An isoleucine in a loop near the end of the target chain lies between the binder's first strand and its second helix, touched by both. The target is TnpB, an IS66 family insertion sequence element accessory protein from Sphaerochaeta, and the binder is a 74-residue miniprotein. Every structure and binding outcome here is a computer prediction, with no assay behind it.

Target sequence: MLFDTKGYRLFLRPGSVDFRKGSDALAHLVEQEMELSPFDKCMFLFCSRERSKIKILLWEDNGFWLLQKSLQKGKFPWPRSLEKARAISNDQLTMLLSGIDCWNILPVLKYESIG

Starting binder: ESYLSAKGKWVFAFRKADGEEVELSADANLSLEEIAEIFSEQLRKDYGFSDEEIRAVVRFIIDQLREALERLSQ

Co-folded model of the target and the binder:
């Protein structure tokens, strides 16, 4: 990753948001819809409707950083649940930014049948 | 009549955004450390994952596997 996530709590907002929104509009969304403080040591992640782009909003000292990543091909595996905000781990962020579907990695124990 | 014997493998499958499908498997009798090494080698050799990607994926998978094993032992 290009930036240090150490010490940050990580949240994503399920579903899509209008990517015309700038940092002030997204911070308002964090307060009103996610019911979190955009000024805490947190990173908030948002996804475009086409799931080709994500934005990351974070407060640092005296202002907001607004970072954007666009996929050259494919779609981010973004959740569409009804929850207002989802806490994610650093490993999930790494997987998400790499386009890995971290929401559907579940163990399956397979048994060999002997007939 | 056939008889079933438990000779299990852990299997993890997932997709990347570019459409690539990944499948990892390891003998369920192995330790979690051994399974982690096997999955890491599979990701690197068969799928060309970077070290950062491997570390994140394998740690996530092993945590999920540990939880599943705890539930099975209950």
């Amino acid at each position: 990753m290009l930036f240090d996530t150490k010490g940050y709590r990580l949240f994503l907002r399920p579903g899509s948001v209008d990517f015309r929104k700038g940092s002030d509009a997204l911070a308002h969304l964090v307060e009103q819809e996610m019911e979190l403080s955009p000024f805490d040591k947190c990173m908030f992640l948002f996804c475009s409707r086409e799931r080709s782009k994500i934005k990351i909003l974070l407060w640092e000292d005296n202002g907001f950083w607004l970072l954007q990543k666009s996929l050259q091909k494919g779609k981010f595996p973004w959740p569409r649940s009804l929850e207002k905000a989802r806490a994610i781990s650093n490993d999930q962020l790494t997987m998400l930014l790499s386009g890995i579907d971290c929401w559907n990695i579940l163990p399956v124990l397979k048994y060999e049948s002997i007939g | 009549e056939s008889y079933l014997s438990a000779k299990g493998k852990w299997v993890f499958a997932f997709r990347k955004a570019d459409g690539e499908e990944v499948e990892l498997s390891a003998d369920a009798n192995l330790s979690l450390e051994e399974i982690a090494e096997i999955f890491s080698e599979q990701l690197r050799k068969d799928y060309g994952f970077s070290d950062e990607e491997i570390r994140a994926v394998v740690r996530f998978i092993i945590d999920q596997l540990r939880e599943a094993l705890e539930r099975l032992s209950q």

That isoleucine is target I105. Binder strand 1 pairs with the backbone of target V108 and K110, while binder helix 2 lies along the target helix bearing D91, T94, M95 and S98. All mutations are in the binder, and each variant is made from and compared with the working design, the best so far.

Problem: What does S2Y+L4N+W10V+R59W do? S2 has no lasting target contact, L4 grazes target S113, W10 rests on target P107, V108 and L109, and R59 forms a salt bridge with target D91.

Solution: The variant is a poorer predicted binder and is dropped. It has no reliable modelled pose. Losing the broad tryptophan surface or the salt bridge could be responsible, but the mutations cannot be separated.

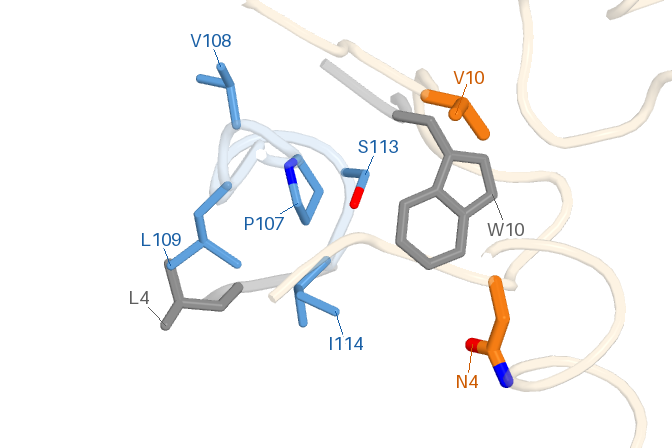
W10V and L4N near target P107, V108, L109 and S113, with old side chains gray, new ones orange and target residues blue. The close-ups each come from a single predicted structure, whose polar contacts are dashed; the text counts only contacts that most of the models share.

Problem: How does G8W+V57R fare? G8, in a loop, brushes target L109, K110 and Y111, and V57, in helix 2, sits against target M95.

Solution: It is computed to be strongly unfavorable, and the model cannot place it with confidence. Tryptophan may be too large for the loop, and arginine may bring a charge into a greasy contact.

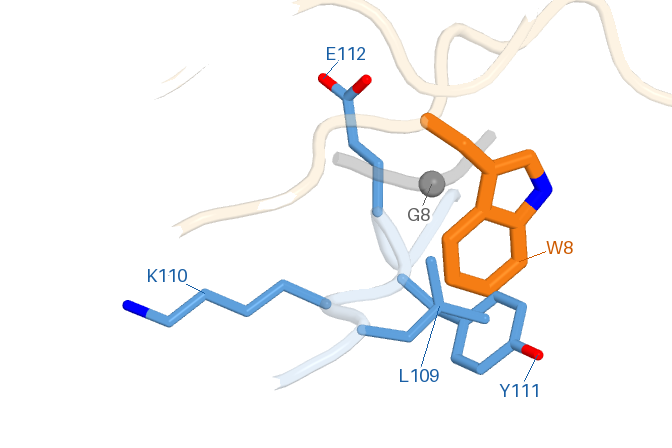
G8W, laid onto the earlier design's pose, beside target L109, K110, Y111 and E112.

Problem: What follows from V11S+F14L+E53D+R59P? V11 pairs with target V108 and leans on K110, and F14 covers target I100 and I105. E53 hydrogen-bonds to target S98, and R59 pairs with target D91.

Solution: The set is predicted to impair binding severely, leaving no dependable pose. Proline tends to break helices, and the other mutations all shorten contacting side chains, so several causes are plausible.

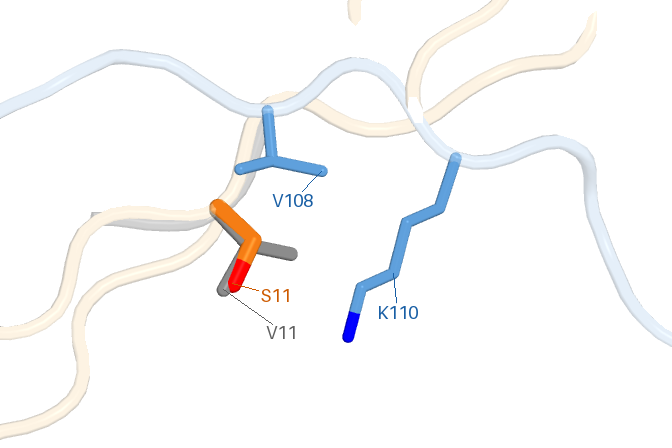
V11S beside target V108 and K110.

Problem: What is the effect of K7D+F12Q? K7, in a loop, skims target K110, Y111 and E112, while F12, in strand 1, lies on target I105, L106 and P107.

Solution: Predicted binding is about the same, and the working design stands. D7 just reaches target E112. Q12 still touches target I105 and L106 and hydrogen-bonds to the L106 backbone. That bond may offset its lost contact with target P107 and F14's with target I105.

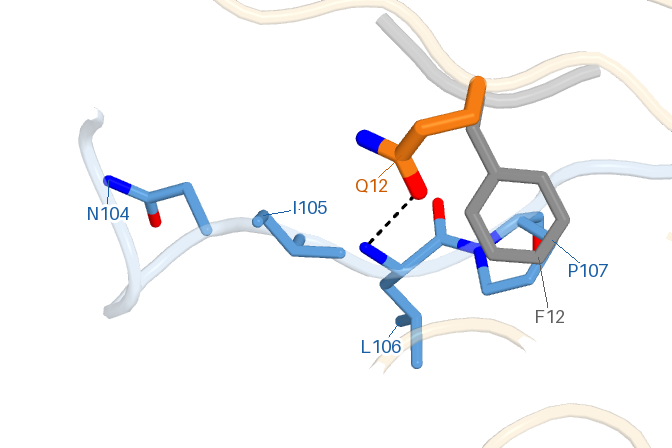
F12Q with target N104, I105, L106 and P107.

Problem: What about G8A alone, where glycine makes only glancing contact with target L109, K110 and Y111?

Solution: The variant is a better predicted binder and becomes the working design. A8 settles against target L109 and Y111. Its methyl group probably fills a small hydrophobic space, and alanine may also steady the loop.

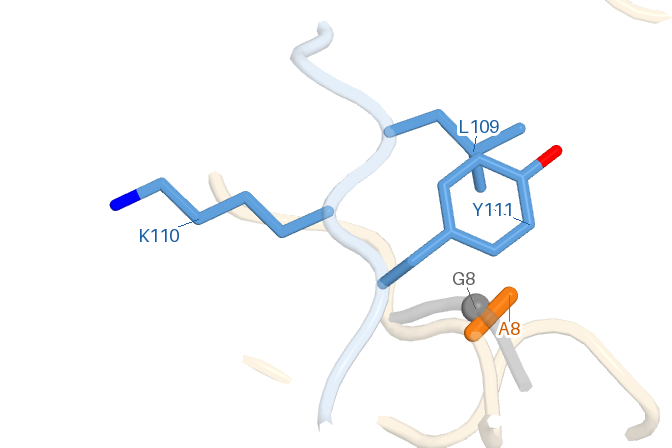
G8A next to target L109, K110 and Y111.

Problem: How does A6I+A56K compare? The loop residue A6 now touches target E112, and A56, in helix 2, nestles against target D91 and T94.

Solution: It underperforms badly in silico, with no trustworthy pose. Although lysine might seem a good partner for target D91, the helices may be too close here for a long side chain. The bulkier I6 could also be responsible.

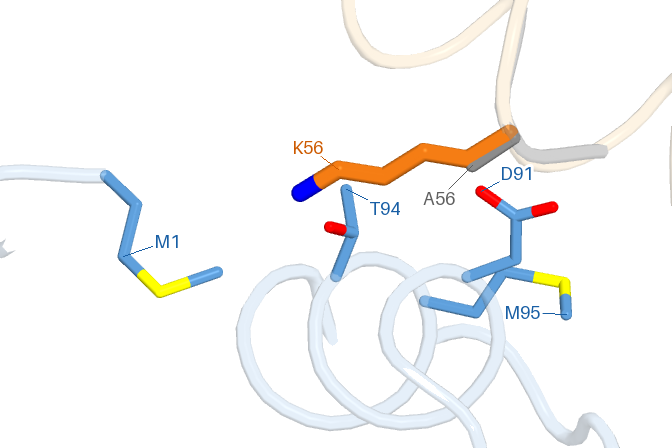
A56K, laid onto the earlier design's pose, with target M1, D91, T94 and M95.

Problem: Does K9R matter? K9, in strand 1, shares a backbone hydrogen bond with target K110 and forms a salt bridge with target E112.

Solution: The two designs are level by the score, so lysine stays. R9 keeps the backbone bond but loses the contact with target E112, suggesting that this salt bridge contributes little.

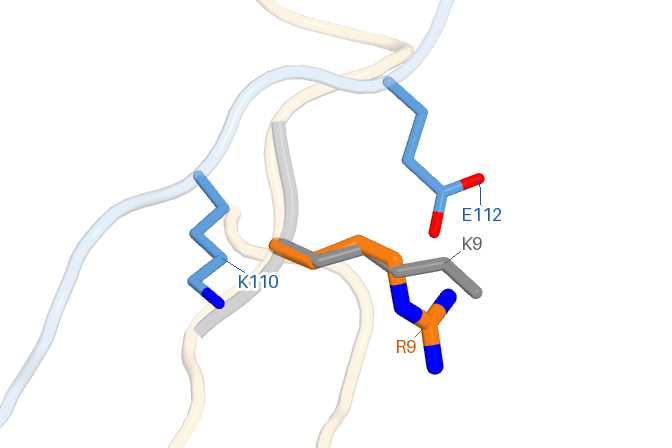
K9R near target K110 and E112.

Problem: What happens with V11T+R59Y? V11 bonds to the backbone of target V108 and touches K110, while R59 offers its positive charge to target D91.

Solution: The pair is computed to be unfavorable and is set aside. T11 keeps valine's contacts, but Y59 hardly reaches target D91. K9 also loses its packing on target E112, and Q64 its hydrogen bond to target I105. The missing salt bridge is a likely cause, though threonine may contribute.

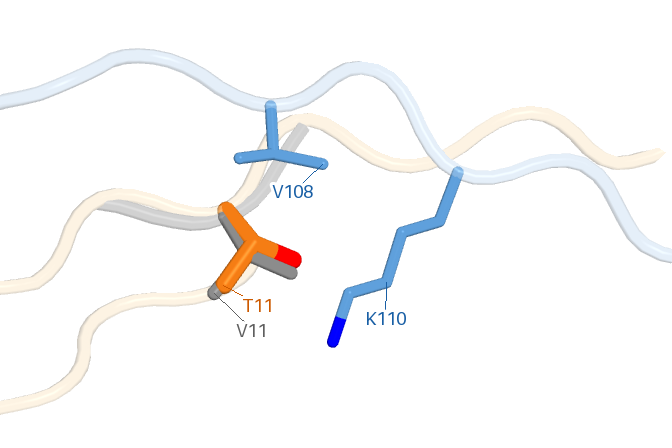
V11T against target V108 and K110.

Problem: What does K7D do by itself, now that K7 shares a backbone hydrogen bond with target E112?

Solution: It is neutral in silico and is not kept. D7 touches target E112 and hydrogen-bonds to its backbone, but the two negative charges sit close together, and A8 slips off target L109. These gains and costs may cancel.

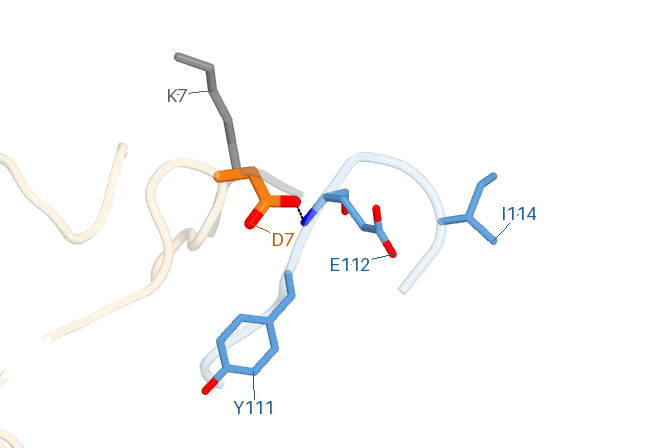
K7D with target Y111, E112 and I114.

Problem: How does the binder respond to S5G, at a loop serine that only grazes target I114?

Solution: Predicted binding is essentially unchanged, and serine remains. G5 brushes target E112, S113 and I114, so the position seems too peripheral for this swap to matter.

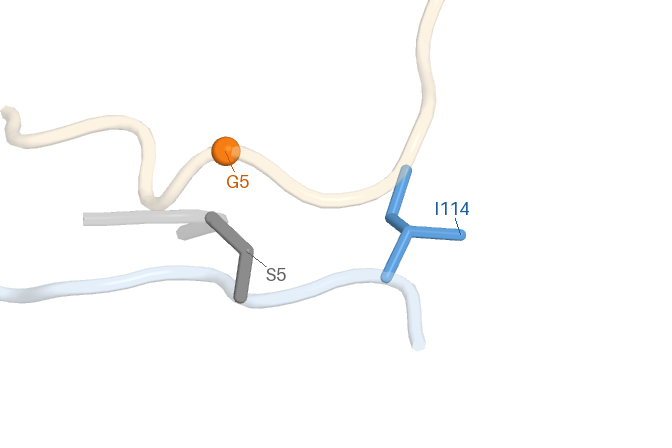
S5G near target I114.

Problem: What comes of V11L, where valine pairs with the backbone of target V108 and rests on K110?

Solution: The variant ties by the score and is not adopted. L11 makes the same contacts. The pairing uses main-chain atoms, and either hydrophobic side chain can presumably lie along the carbon stem of target K110.

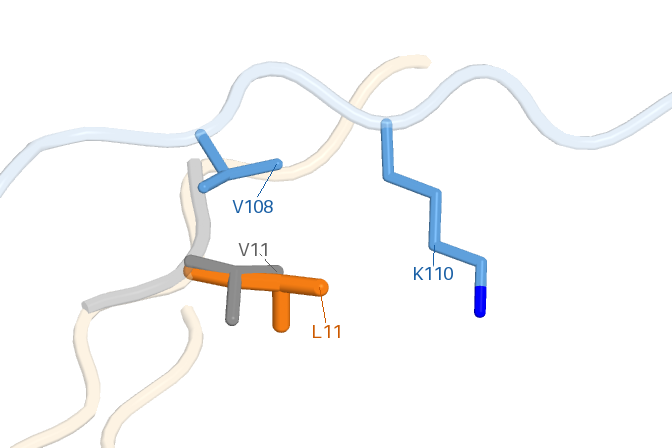
V11L beside target V108 and K110.

Problem: What is the result of Q64L? Q64, in helix 2, hydrogen-bonds to the backbone of target I105.

Solution: The mutation is predicted to improve binding and joins the working design. L64 gives up the hydrogen bond and packs against target I105. Covering that isoleucine is probably worth more than a polar bond for which water can compete.

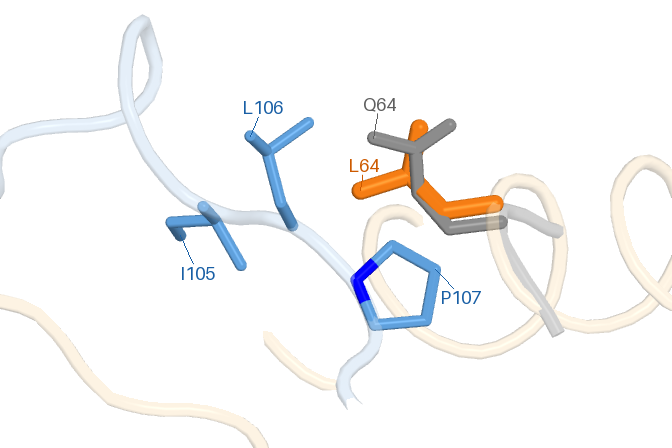
Q64L with target I105, L106 and P107.

Problem: And L64V, at the leucine now resting on target I105?

Solution: The variant is inferior by the score, so leucine stays. V64 touches target P107 instead of I105. Valine is probably too short to reach the isoleucine, and its branching near the backbone suits a helix less well.

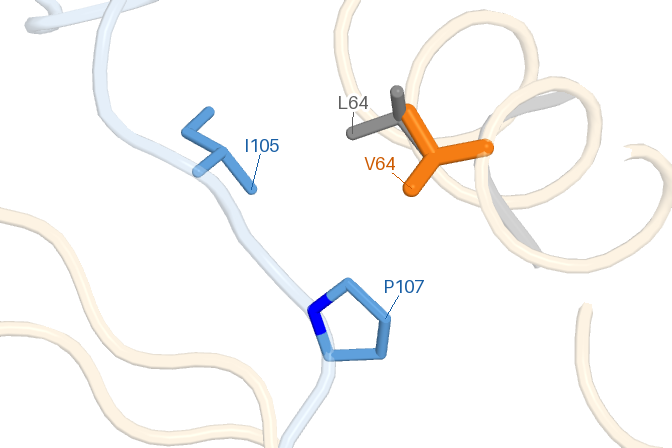
L64V near target I105 and P107.

Problem: What does E52R+V57T bring to helix 2, where E52 touches target T94 and V57 touches target M95?

Solution: It outperforms the working design in silico, and both mutations are carried forward. R52 keeps target T94 and adds M1, while T57, similar in shape to valine, stays on target M95. Arginine's longer reach may help, but the contacts explain little, and neither mutation is tested alone.

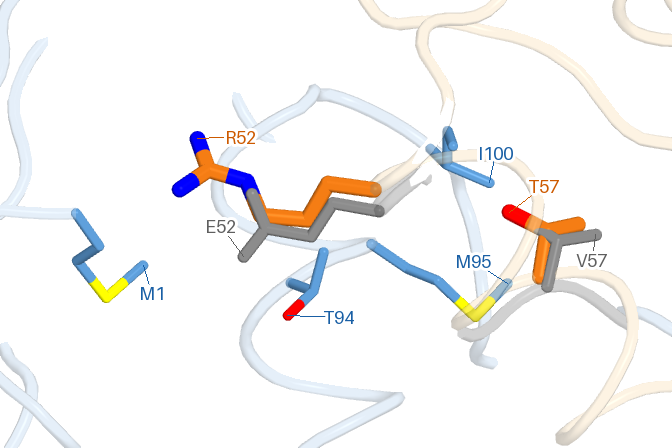
E52R and V57T with target M1, T94, M95 and I100.

Problem: How does K7G+A8S+W10M+R59L turn out? K7 bonds to the backbone of target E112, and A8 sits on target L109 and Y111. W10 spans target P107 to L109, and R59 pairs with target D91.

Solution: It is a much poorer predicted binder and is discarded. G7, S8 and L59 barely reach the target, M10 has no lasting contact, and T57 leaves target M95. The strand side and the helix side loosen together, which probably explains the size of the drop.

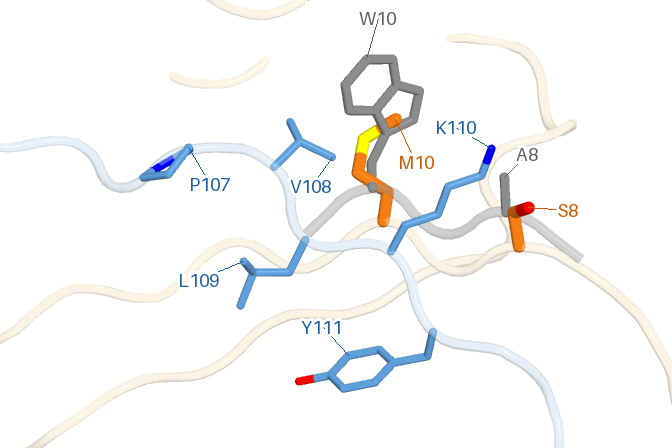
A8S and W10M along target P107, V108, L109, K110 and Y111.

Problem: What about L4Q+V11S+R15E+E53K? L4 skims target I114, V11 lies by target V108 and K110, R15 bonds to the backbone of target D101, and E53 hydrogen-bonds to target S98.

Solution: The set is predicted to impair binding and is not kept. Q4 loses contact, while S11 and E15 preserve their backbone bonds. K53 touches target S98 and I100 without the hydrogen bond. Elsewhere, K16 leaves target I100, and binder E23 gains a salt bridge with target K110. The lost hydrogen bond, or serine's weaker preference for strands, may outweigh that gain.

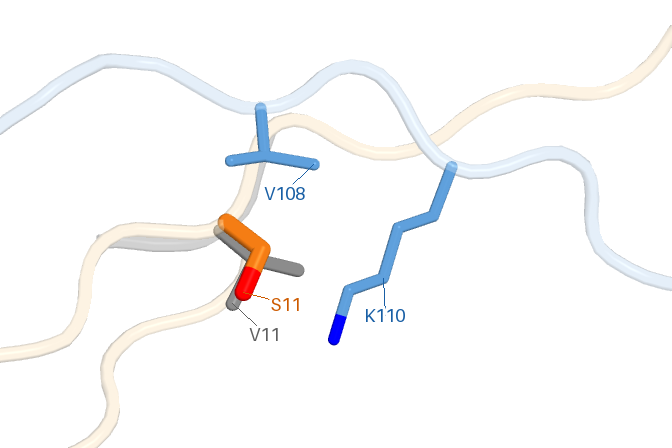
V11S next to target V108 and K110.

Problem: What does L4F+V11I+K16L+A68E do? L4 grazes target I114, V11 lies by target V108 and K110, K16 rests on target I100, and A68, in helix 2, just reaches target P107.

Solution: The variant is superior by the score and becomes the working design. F4 packs against target L109 and E68 against target P107, while I11 and L16 keep their predecessors' contacts. Broader coverage of hydrophobic target residues is a plausible reason, though no single mutation can take the credit.

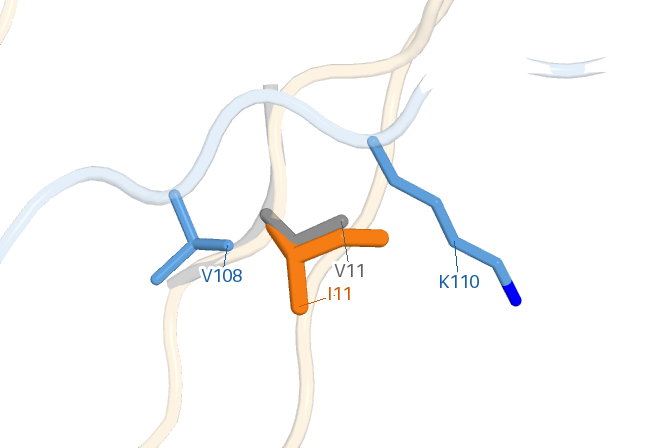
V11I against target V108 and K110.

This design is the best overall. It carries L4F+G8A+V11I+K16L+E52R+V57T+Q64L+A68E, has a confidently modelled interface, and is a far better predicted binder than the start.

Final binder: ESYFSAKAKWIFAFRLADGEEVELSADANLSLEEIAEIFSEQLRKDYGFSDREIRATVRFIIDLLREELERLSQ

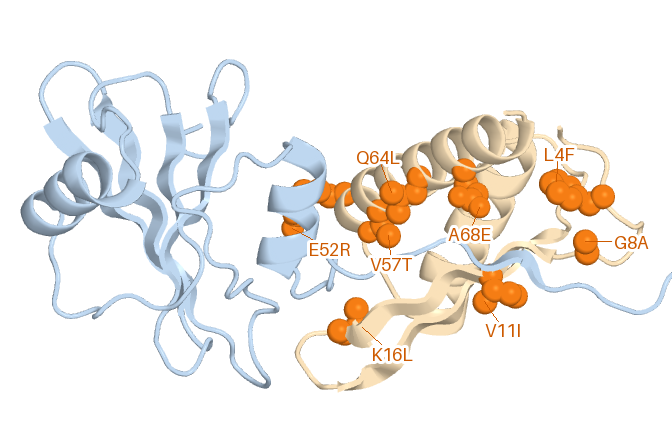
The whole final complex, with the target pale blue, the binder pale orange and side chains that differ from the start as orange spheres.

The predictions favor a binder that pairs a strand with the target backbone and covers the nearby hydrophobic residues. Binder positions 9, 11 and 15 supply backbone bonds to target K110, V108 and D101, and valine, leucine or isoleucine can serve at 11. W10 covers target P107 to L109, while F12, F14, L16, F49 and F60 surround target I100 and I105, although glutamine at 12 is tolerated alongside K7D. The clearest single preferences are alanine over glycine at 8, against target Y111, and leucine over glutamine or valine at 64, against target I105.

Along the target helix, the favored design has compact residues at binder positions 56 and 57, E53 bonded to target S98, and R59 paired with target D91. The swaps tried at 5, 7 and 9 alone make little difference. The predictions argue against shortening L64. They also discourage replacing W10, E53 or R59, putting serine or threonine at 11, and crowding 8, 56 or 57 with large side chains, though these warnings all come from variants with several mutations.